Scientist: How does an antibody grip a site where charged side chains mingle with aromatic rings and exposed backbone? The target is a bacterial DUF3565 domain-containing protein: MPEYCVNKNLDSQGKNHEVHRLDQHRRKDGTFGYCRWLPKKENQVELGWHLGCAQAVQKSKREHFANSDGCFHCSEECHEG

The starting antibody Fv, numbered sequentially along each chain, is: VH: EVQLQQPGPVLVKPGPSVKISCKASGFEIDEEEMHWVKQSHGKSLEWIGLVFEEVGIVYYNQQFKGKATLTVDTSSSTAYMDLNSLTSEDSAVYYCTRLDNGHSVFDVWGTGTTVTVSS VL: QIVLTQSPALMAASPGEKVTITCSVSSSVSGKDLHWYQQKSETSPKPWIYGATNLVSGVPVRFSGSGSGTSYSLTISSMEAEDAATYYCQQQQGLPRTFGGGTKLEIK

The two are predicted to dock like this:
Amino acid sequence: MPEYCVNKNLDSQGKNHEVHRLDQHRRKDGTFGYCRWLPKKENQVELGWHLGCAQAVQKSKREHFANSDGCFHCSEECHEG
Amino acid sequence: EVQLQQPGPVLVKPGPSVKISCKASGFEIDEEEMHWVKQSHGKSLEWIGLVFEEVGIVYYNQQFKGKATLTVDTSSSTAYMDLNSLTSEDSAVYYCTRLDNGHSVFDVWGTGTTVTVSS
Amino acid sequence: QIVLTQSPALMAASPGEKVTITCSVSSSVSGKDLHWYQQKSETSPKPWIYGATNLVSGVPVRFSGSGSGTSYSLTISSMEAEDAATYYCQQQQGLPRTFGGGTKLEIK
């Protein structure tokens, strides 16, 4: 069950706060490791442990940023753009 | 030019702790995953854990949880490993190493620190 | 944890001889996460082959890596004295990260 964070800063398009998983996983490029787009620790808001990104995004929307979105790279099923 | 410098051999008694430094030069230590590896006498390499300071991650091999404490001091460009409750089983060479993020290979290794725990 | 078993543990080869070292992996790993390191006496390991097949810059072309899944190999097409070292395979796919037991290669 991964731990998640949300970035305090907006994405490169200035639109959304991205939600990232904090565990190591199989990346899209086939290597195993952490999401390559993790924010610096001072820009992370903890979301805690969740079964998947859907729960983490909903917690973020409820408690932090209504415009929360899944990271395209580590939480793609929750990425809306 | 890229280097990880560790202290030379240390001789310690069973029971207390030892703190091993790993000084980085030629790169920003907090921007890389810094890993630690134990090499036991006779060959075995065992992964201890990592610190990825920039993103606030510390992760331990379960076998070393409670034995090793890993930290990074960005201001001194130094990674540390603290080994507590020393026994003869802790006698080994300890390496710090950097993970190359692109290929996930340990590309830079420290000079190694031989720890000898004697009574 | 993923166990890597290297074979042989110790071998010697004459100059010019072909050398093959194998790494058997207890469960299938992606070749992208299978690496080889060279360690000479009294020195730190050096990355040698990454992603199963890719030579680290400066590694002689007489070295090659191959394999997939549970079986990987490091091959030296023609042994040279400077190739005498211990070689370790390592997997980066699973936690904890694990190494093979090493193959000590000596020159005859």
């Amino acid at each position: 069950m991964p731990e998640y964070c949300v970035n305090k800063n907006l994405d490169s398009q200035g639109k959304n706060h991205e939600v990232h998983r904090l565990d190591q996983h199989r990346r899209k490029d086939g290597t195993f490791g952490y999401c390559r787009w993790l924010p610096k620790k001072e820009n992370q808001v903890e979301l805690g442990w969740h079964l998947g990104c859907a729960q983490a995004v909903q917690k973020s929307k409820r408690e932090h940023f209504a415009n929360s979105d899944g990271c395209f790279h580590c939480s793609e099923e929750c990425h809306e753009g | 030019e890229v280097q990880l410098q560790q202290p030379g051999p240390v001789l310690v008694k069973p029971g207390p702790s030892v703190k091993i430094s790993c000084k980085a030069s030629g790169f920003e230590i907090d921007e890389e995953e810094m890993h630690w590896v134990k090499q036991s006498h006779g060959k075995s390499l065992e992964w201890i854990g990592l610190v990825f300071e920039e993103v606030g991650i510390v992760y331990y091999n379960q076998q070393f949880k409670g034995k090793a404490t890993l930290t990074v001091d960005t201001s001194s460009s130094t990674a540390y490993m603290d080994l507590n409750s020393l026994t003869s089983e802790d006698s080994a060479v300890y390496y710090c190493t950097r993970l190359d993020n692109g290929h996930s290979v340990f590309d830079v290794w420290g000079t190694g620190t031989t720890v000898t725990v004697s009574s | 944890q993923i166990v890597l078993t290297q074979s042989p543990a110790l071998m010697a080869a004459s100059p010019g001889e072909k050398v093959t070292i194998t790494c058997s992996v207890s469960s299938s790993v992606s070749g992208k996460d299978l690496h080889w390191y060279q360690q000479k006496s009294e020195t730190s390991p050096k990355p040698w082959i990454y992603g199963a097949t890719n030579l680290v810059s400066g590694v002689p072309v007489r070295f090659s890596g191959s394999g997939s899944g549970t079986s990987y190999s490091l091959t030296i097409s023609s042994m040279e004295a400077e190739d005498a070292a211990t070689y370790y395979c390592q997997q980066q796919q699973g936690l904890p990260r694990t190494f093979g037991g090493g193959t000590k290669l000596e020159i005859k």

Colleague: It needs both nonpolar packing and well-placed polar partners. Heavy-chain CDR-H2 covers target Tyr34 and Leu38, CDR-H3 reaches Arg36, and the light chain meets Gln24, Arg26 and Phe32. All structures and outcomes here are computed predictions, untested by experiment.

Scientist: Is the binder improved by heavy-chain G56P + light-chain Q92M?

Colleague: It appears not; predicted binding worsens sharply. Heavy-chain Gly56 in CDR-H2 only grazes target Lys41, as light-chain Gln92 in CDR-L3 does target Phe32. Proline may distort its loop, but the design has no reliable pose, and neither substitution can be singled out.

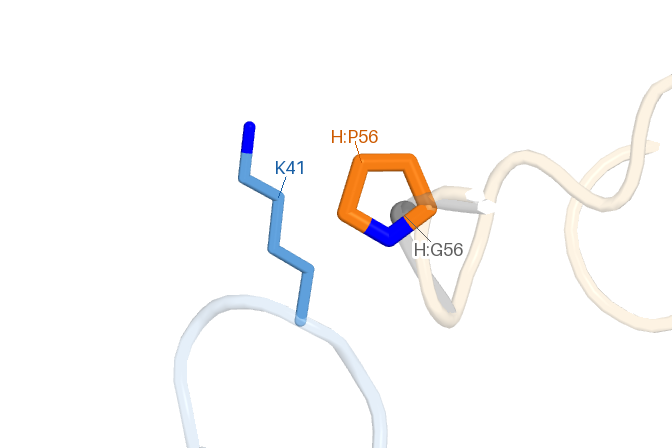
Heavy-chain G56P near target Lys41, with the old side chain gray, the new one orange and target residues blue. These views use one predicted model apiece and draw its polar contacts as dashes; a bond that most other predictions lack is treated as absent in the text.

Scientist: What is your best estimate for heavy-chain V55W: does it strengthen, weaken or preserve binding?

Colleague: It weakens it greatly, by this estimate. Heavy-chain Val55 in CDR-H2 rests against target Leu38, and its backbone hydrogen-bonds to target Gln44. No convincing complex emerges with tryptophan, which is probably too bulky.

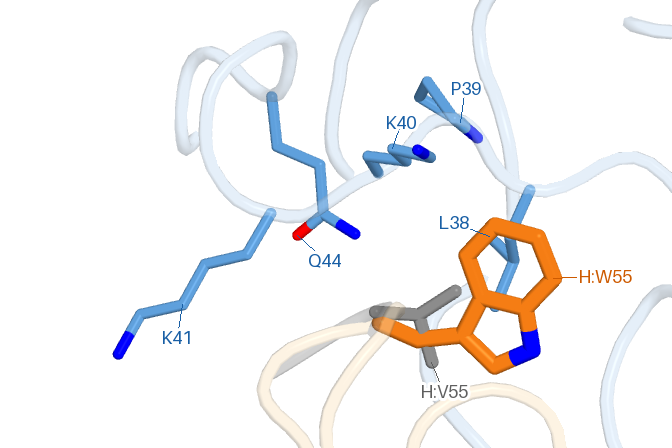
Heavy-chain V55W with target Leu38, Lys41 and Gln44.

Scientist: Is the binder worse after heavy-chain G56R?

Colleague: Yes, it is predicted to bind far worse, with no dependable pose. Since glycine hardly contacts the target, I infer that its small size or backbone freedom matters. Arginine might also repel target Lys41.

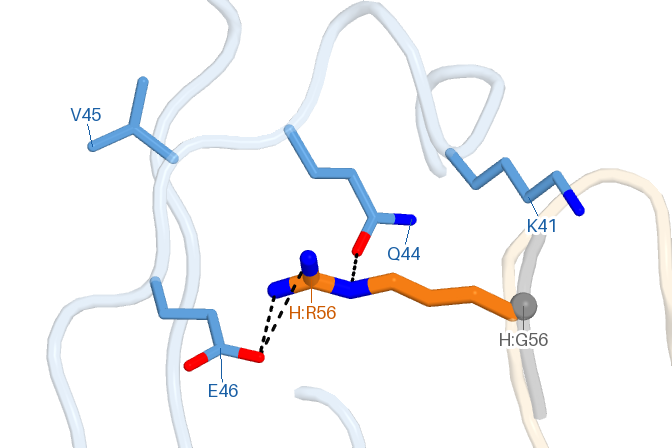
Heavy-chain G56R with target Lys41, Gln44 and Glu46.

Scientist: Does heavy-chain V55I + light-chain Q92L help?

Colleague: It appears not; modelled binding worsens. Heavy-chain Ile55 keeps valine's contacts and adds packing against target Tyr34, while light-chain Leu92, like glutamine, just brushes target Phe32. These contacts don't explain the loss.

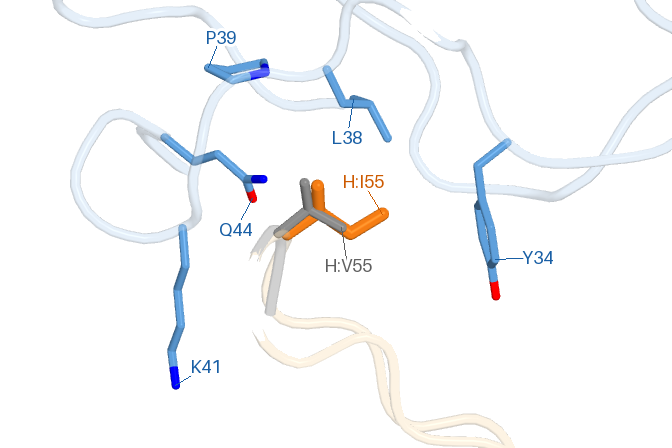
Heavy-chain V55I with target Tyr34, Leu38 and Gln44.

Scientist: Would light-chain S30H + D33L strengthen, weaken or preserve binding?

Colleague: Weaken it, by this estimate. In light-chain CDR-L1, Ser30 has only glancing contacts, but Asp33 forms a salt bridge with target Arg26 and a hydrogen bond to the target's Phe32 backbone. Leucine's side chain can make neither, a plausible cause, though the new pose is uncertain and histidine may contribute.

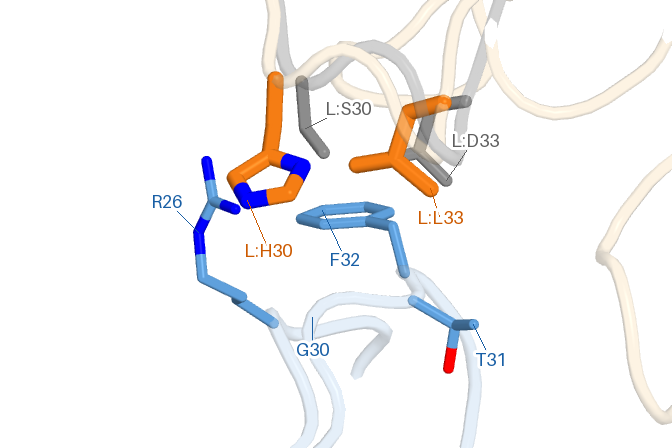
Light-chain S30H + D33L with target Arg26, Gly30 and Phe32.

Scientist: Does heavy-chain I57F make a worse binder?

Colleague: Yes, much worse in the prediction. Heavy-chain Ile57 in CDR-H2 lies against target Tyr34. Aromatic rings can stack, but this design finds no credible pose, suggesting that a rigid ring doesn't fit where the branched chain does.

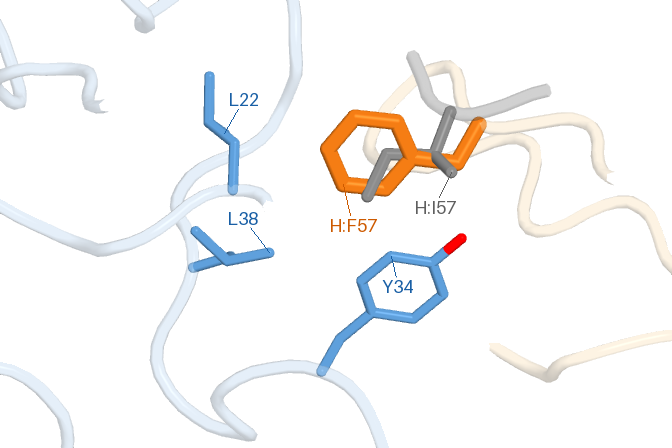
Heavy-chain I57F with target Leu22, Tyr34 and Leu38.

Scientist: Is heavy-chain L50R + light-chain R97G an improvement?

Colleague: It appears not; computed binding falls steeply. Heavy-chain Leu50 in CDR-H2 contacts target Tyr34, and light-chain Arg97 in CDR-L3 hydrogen-bonds to target Gln24. The design has no clear pose. Putting charge into a packing contact or removing the hydrogen-bonding side chain could each be costly.

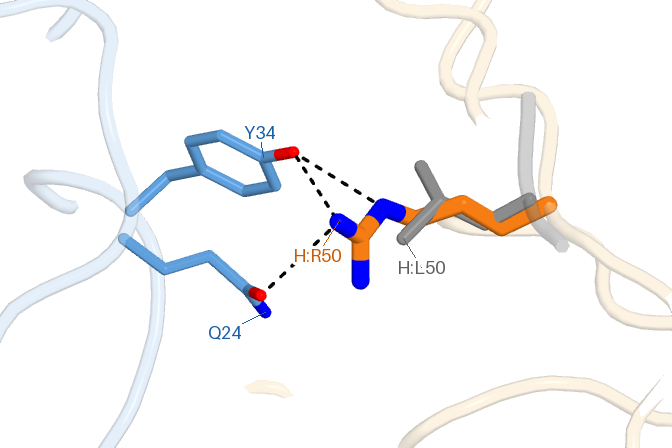
Heavy-chain L50R with target Gln24 and Tyr34.

Scientist: What is your estimate for heavy-chain F52I?

Colleague: It strengthens predicted binding and replaces the starting design as the baseline. Heavy-chain Phe52 in CDR-H2 makes no consistent target contact, whereas isoleucine settles against target Tyr34. The smaller, branched side chain seems to fit that ring better.

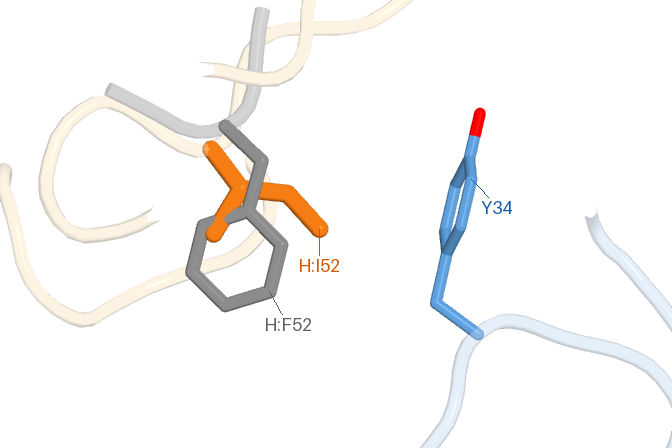
Heavy-chain F52I with target Tyr34.

Scientist: Is heavy-chain S104N + light-chain Q92N worse than that baseline?

Colleague: No, it is predicted to bind better, and both substitutions carry forward. Heavy-chain Ser104 in CDR-H3 only skims the target; asparagine packs against target Thr31 and hydrogen-bonds to the Phe32 backbone. Light-chain Asp33 regains its own bond to that backbone, while light-chain Asn92 stays peripheral. The longer reach at heavy-chain 104 is a likely explanation, but it isn't isolated.

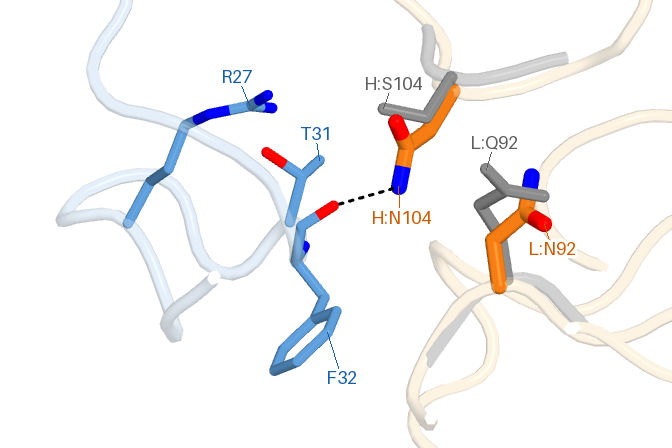
Heavy-chain S104N + light-chain Q92N with target Arg27, Thr31 and Phe32.

Scientist: Is the binder improved by heavy-chain L50I + light-chain N92S?

Colleague: It appears not; predicted binding is about the same, so the baseline stays. Heavy-chain Ile50 meets target Tyr34 as leucine does, and light-chain Ser92 remains at the fringe of target Phe32. Both substitutions conserve the general chemistry, which may explain the tolerance.

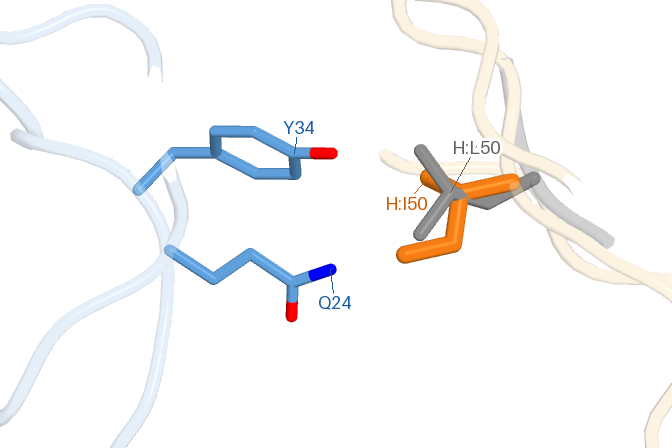
Heavy-chain L50I with target Gln24 and Tyr34.

Scientist: Which way would heavy-chain G56Y + light-chain D33Y move binding?

Colleague: Far downward, by this estimate, leaving no trustworthy pose. One tyrosine replaces a glycine where space may be tight. The other removes the carboxylate that pairs with target Arg26 and bonds to the Phe32 backbone. Either could be responsible.

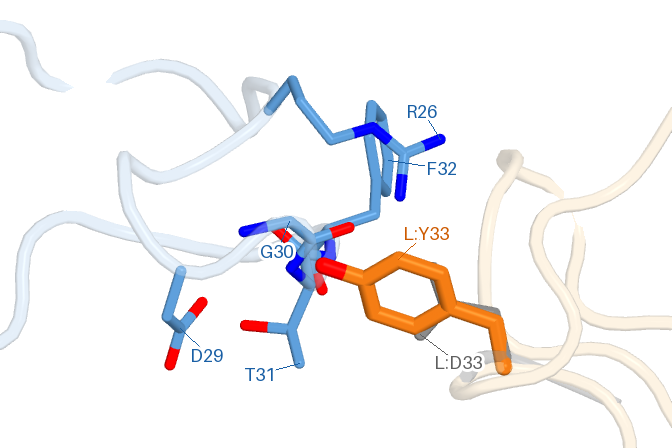
Light-chain D33Y laid onto the earlier design's pose, with target Arg26, Thr31 and Phe32.

Scientist: Does heavy-chain L50P + light-chain L95E bind worse than the baseline?

Colleague: Yes, it is expected to bind far worse. Heavy-chain Leu50 supports target Tyr34, and light-chain Leu95 in CDR-L3 lies against target Gln24 and Phe32. Proline may disturb the backbone, and glutamate may be costly to bury beside a ring, but without a reliable pose both are guesses.

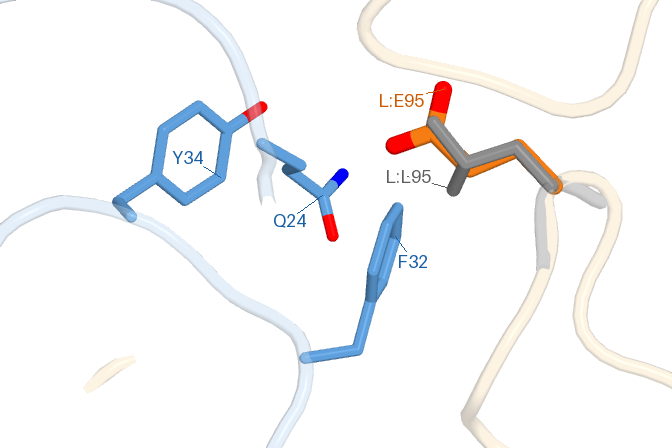
Light-chain L95E laid onto the earlier design's pose, with target Gln24, Phe32 and Tyr34.

Scientist: Does heavy-chain G56L + light-chain N92P improve things?

Colleague: It appears not; modelled binding drops heavily, and the pose is unresolved. Neither original residue makes much target contact, so I suspect loop shape: losing glycine and introducing proline both restrict the backbone.

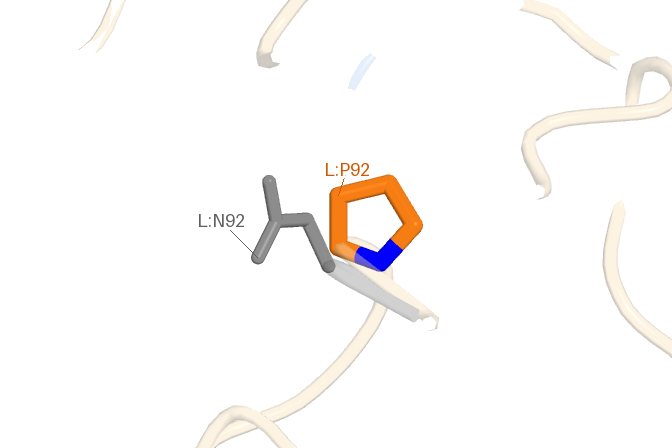
Light-chain N92P laid onto the earlier design's pose, with no target residue close enough to draw.

Scientist: Does heavy-chain N101F + light-chain L95N strengthen, weaken or preserve binding?

Colleague: It strengthens it, by this estimate, and both join the baseline. Heavy-chain Phe101 in CDR-H3 keeps asparagine's backbone hydrogen bond and packing with target Arg36, and its ring may suit that flat, positive group. Light-chain Asn95 still contacts target Phe32 and now hydrogen-bonds to Gln24, where leucine only packs. Light-chain Arg97 also gains contact with target Phe32. Meanwhile, heavy-chain Glu53 loses its salt bridge to target Lys41, and light-chain Gln93 its hydrogen bond to target Arg26. The net gain can't be assigned to either substitution alone.

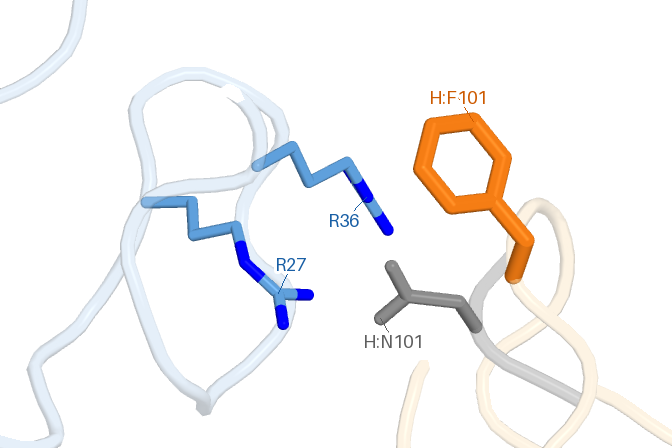
Heavy-chain N101F with target Arg27 and Arg36.

Scientist: Is the binder worse after heavy-chain I52N?

Colleague: Yes, predicted binding is far worse. Heavy-chain Ile52 packs against target Tyr34, and asparagine yields no convincing complex. Given phenylalanine's lack of steady contact there, the position seems to need both nonpolar character and a compact shape.

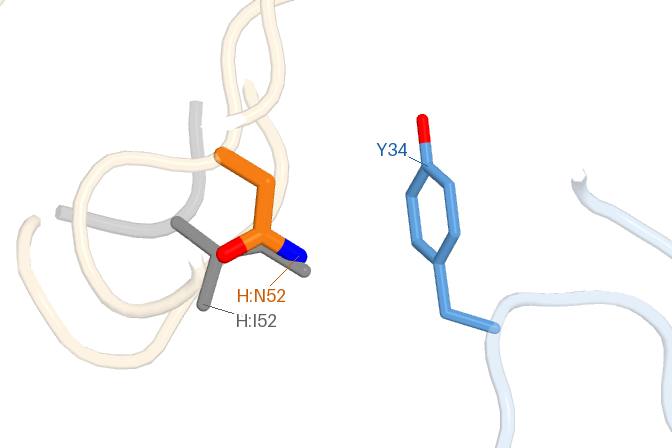
Heavy-chain I52N with target Tyr34.

Scientist: Which design comes out best overall?

Colleague: The one carrying heavy-chain F52I + N101F + S104N and light-chain Q92N + L95N. It is predicted to bind far better than the start, with a confidently modelled interface: VH: EVQLQQPGPVLVKPGPSVKISCKASGFEIDEEEMHWVKQSHGKSLEWIGLVIEEVGIVYYNQQFKGKATLTVDTSSSTAYMDLNSLTSEDSAVYYCTRLDFGHNVFDVWGTGTTVTVSS VL: QIVLTQSPALMAASPGEKVTITCSVSSSVSGKDLHWYQQKSETSPKPWIYGATNLVSGVPVRFSGSGSGTSYSLTISSMEAEDAATYYCQQNQGNPRTFGGGTKLEIK

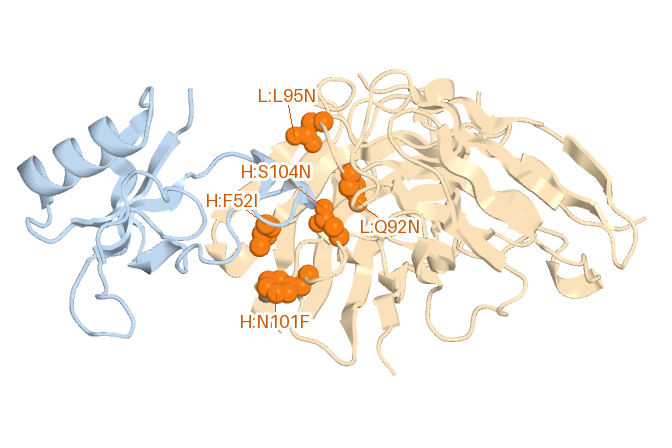
The whole final complex, with the target pale blue, the binder pale orange and side chains that differ from the start as orange spheres.

Scientist: So what does this target want from a binder?

Colleague: The predictions favor branched aliphatic side chains at heavy-chain 50, 52 and 57 around target Tyr34, with valine at heavy-chain 55 against target Leu38 and glycine at heavy-chain 56. Alongside, heavy-chain Glu54 offers a negative charge to target Lys40, and heavy-chain Phe101 a ring to target Arg36.

They also favor hydrogen-bonding side chains: heavy-chain Asn104 and light-chain Asp33 for the target's Phe32 backbone, light-chain Lys32 for its Asp29 backbone, and light-chain Asn95 and Arg97 for its Gln24.

They argue against large rings at heavy-chain 52, 55 or 57, asparagine at heavy-chain 52, and replacing heavy-chain Gly56. With less certainty, because the substitutions come in pairs, they disfavor losing light-chain Asp33 or Arg97, adding charge at heavy-chain 50 or light-chain 95, and introducing proline into these loops.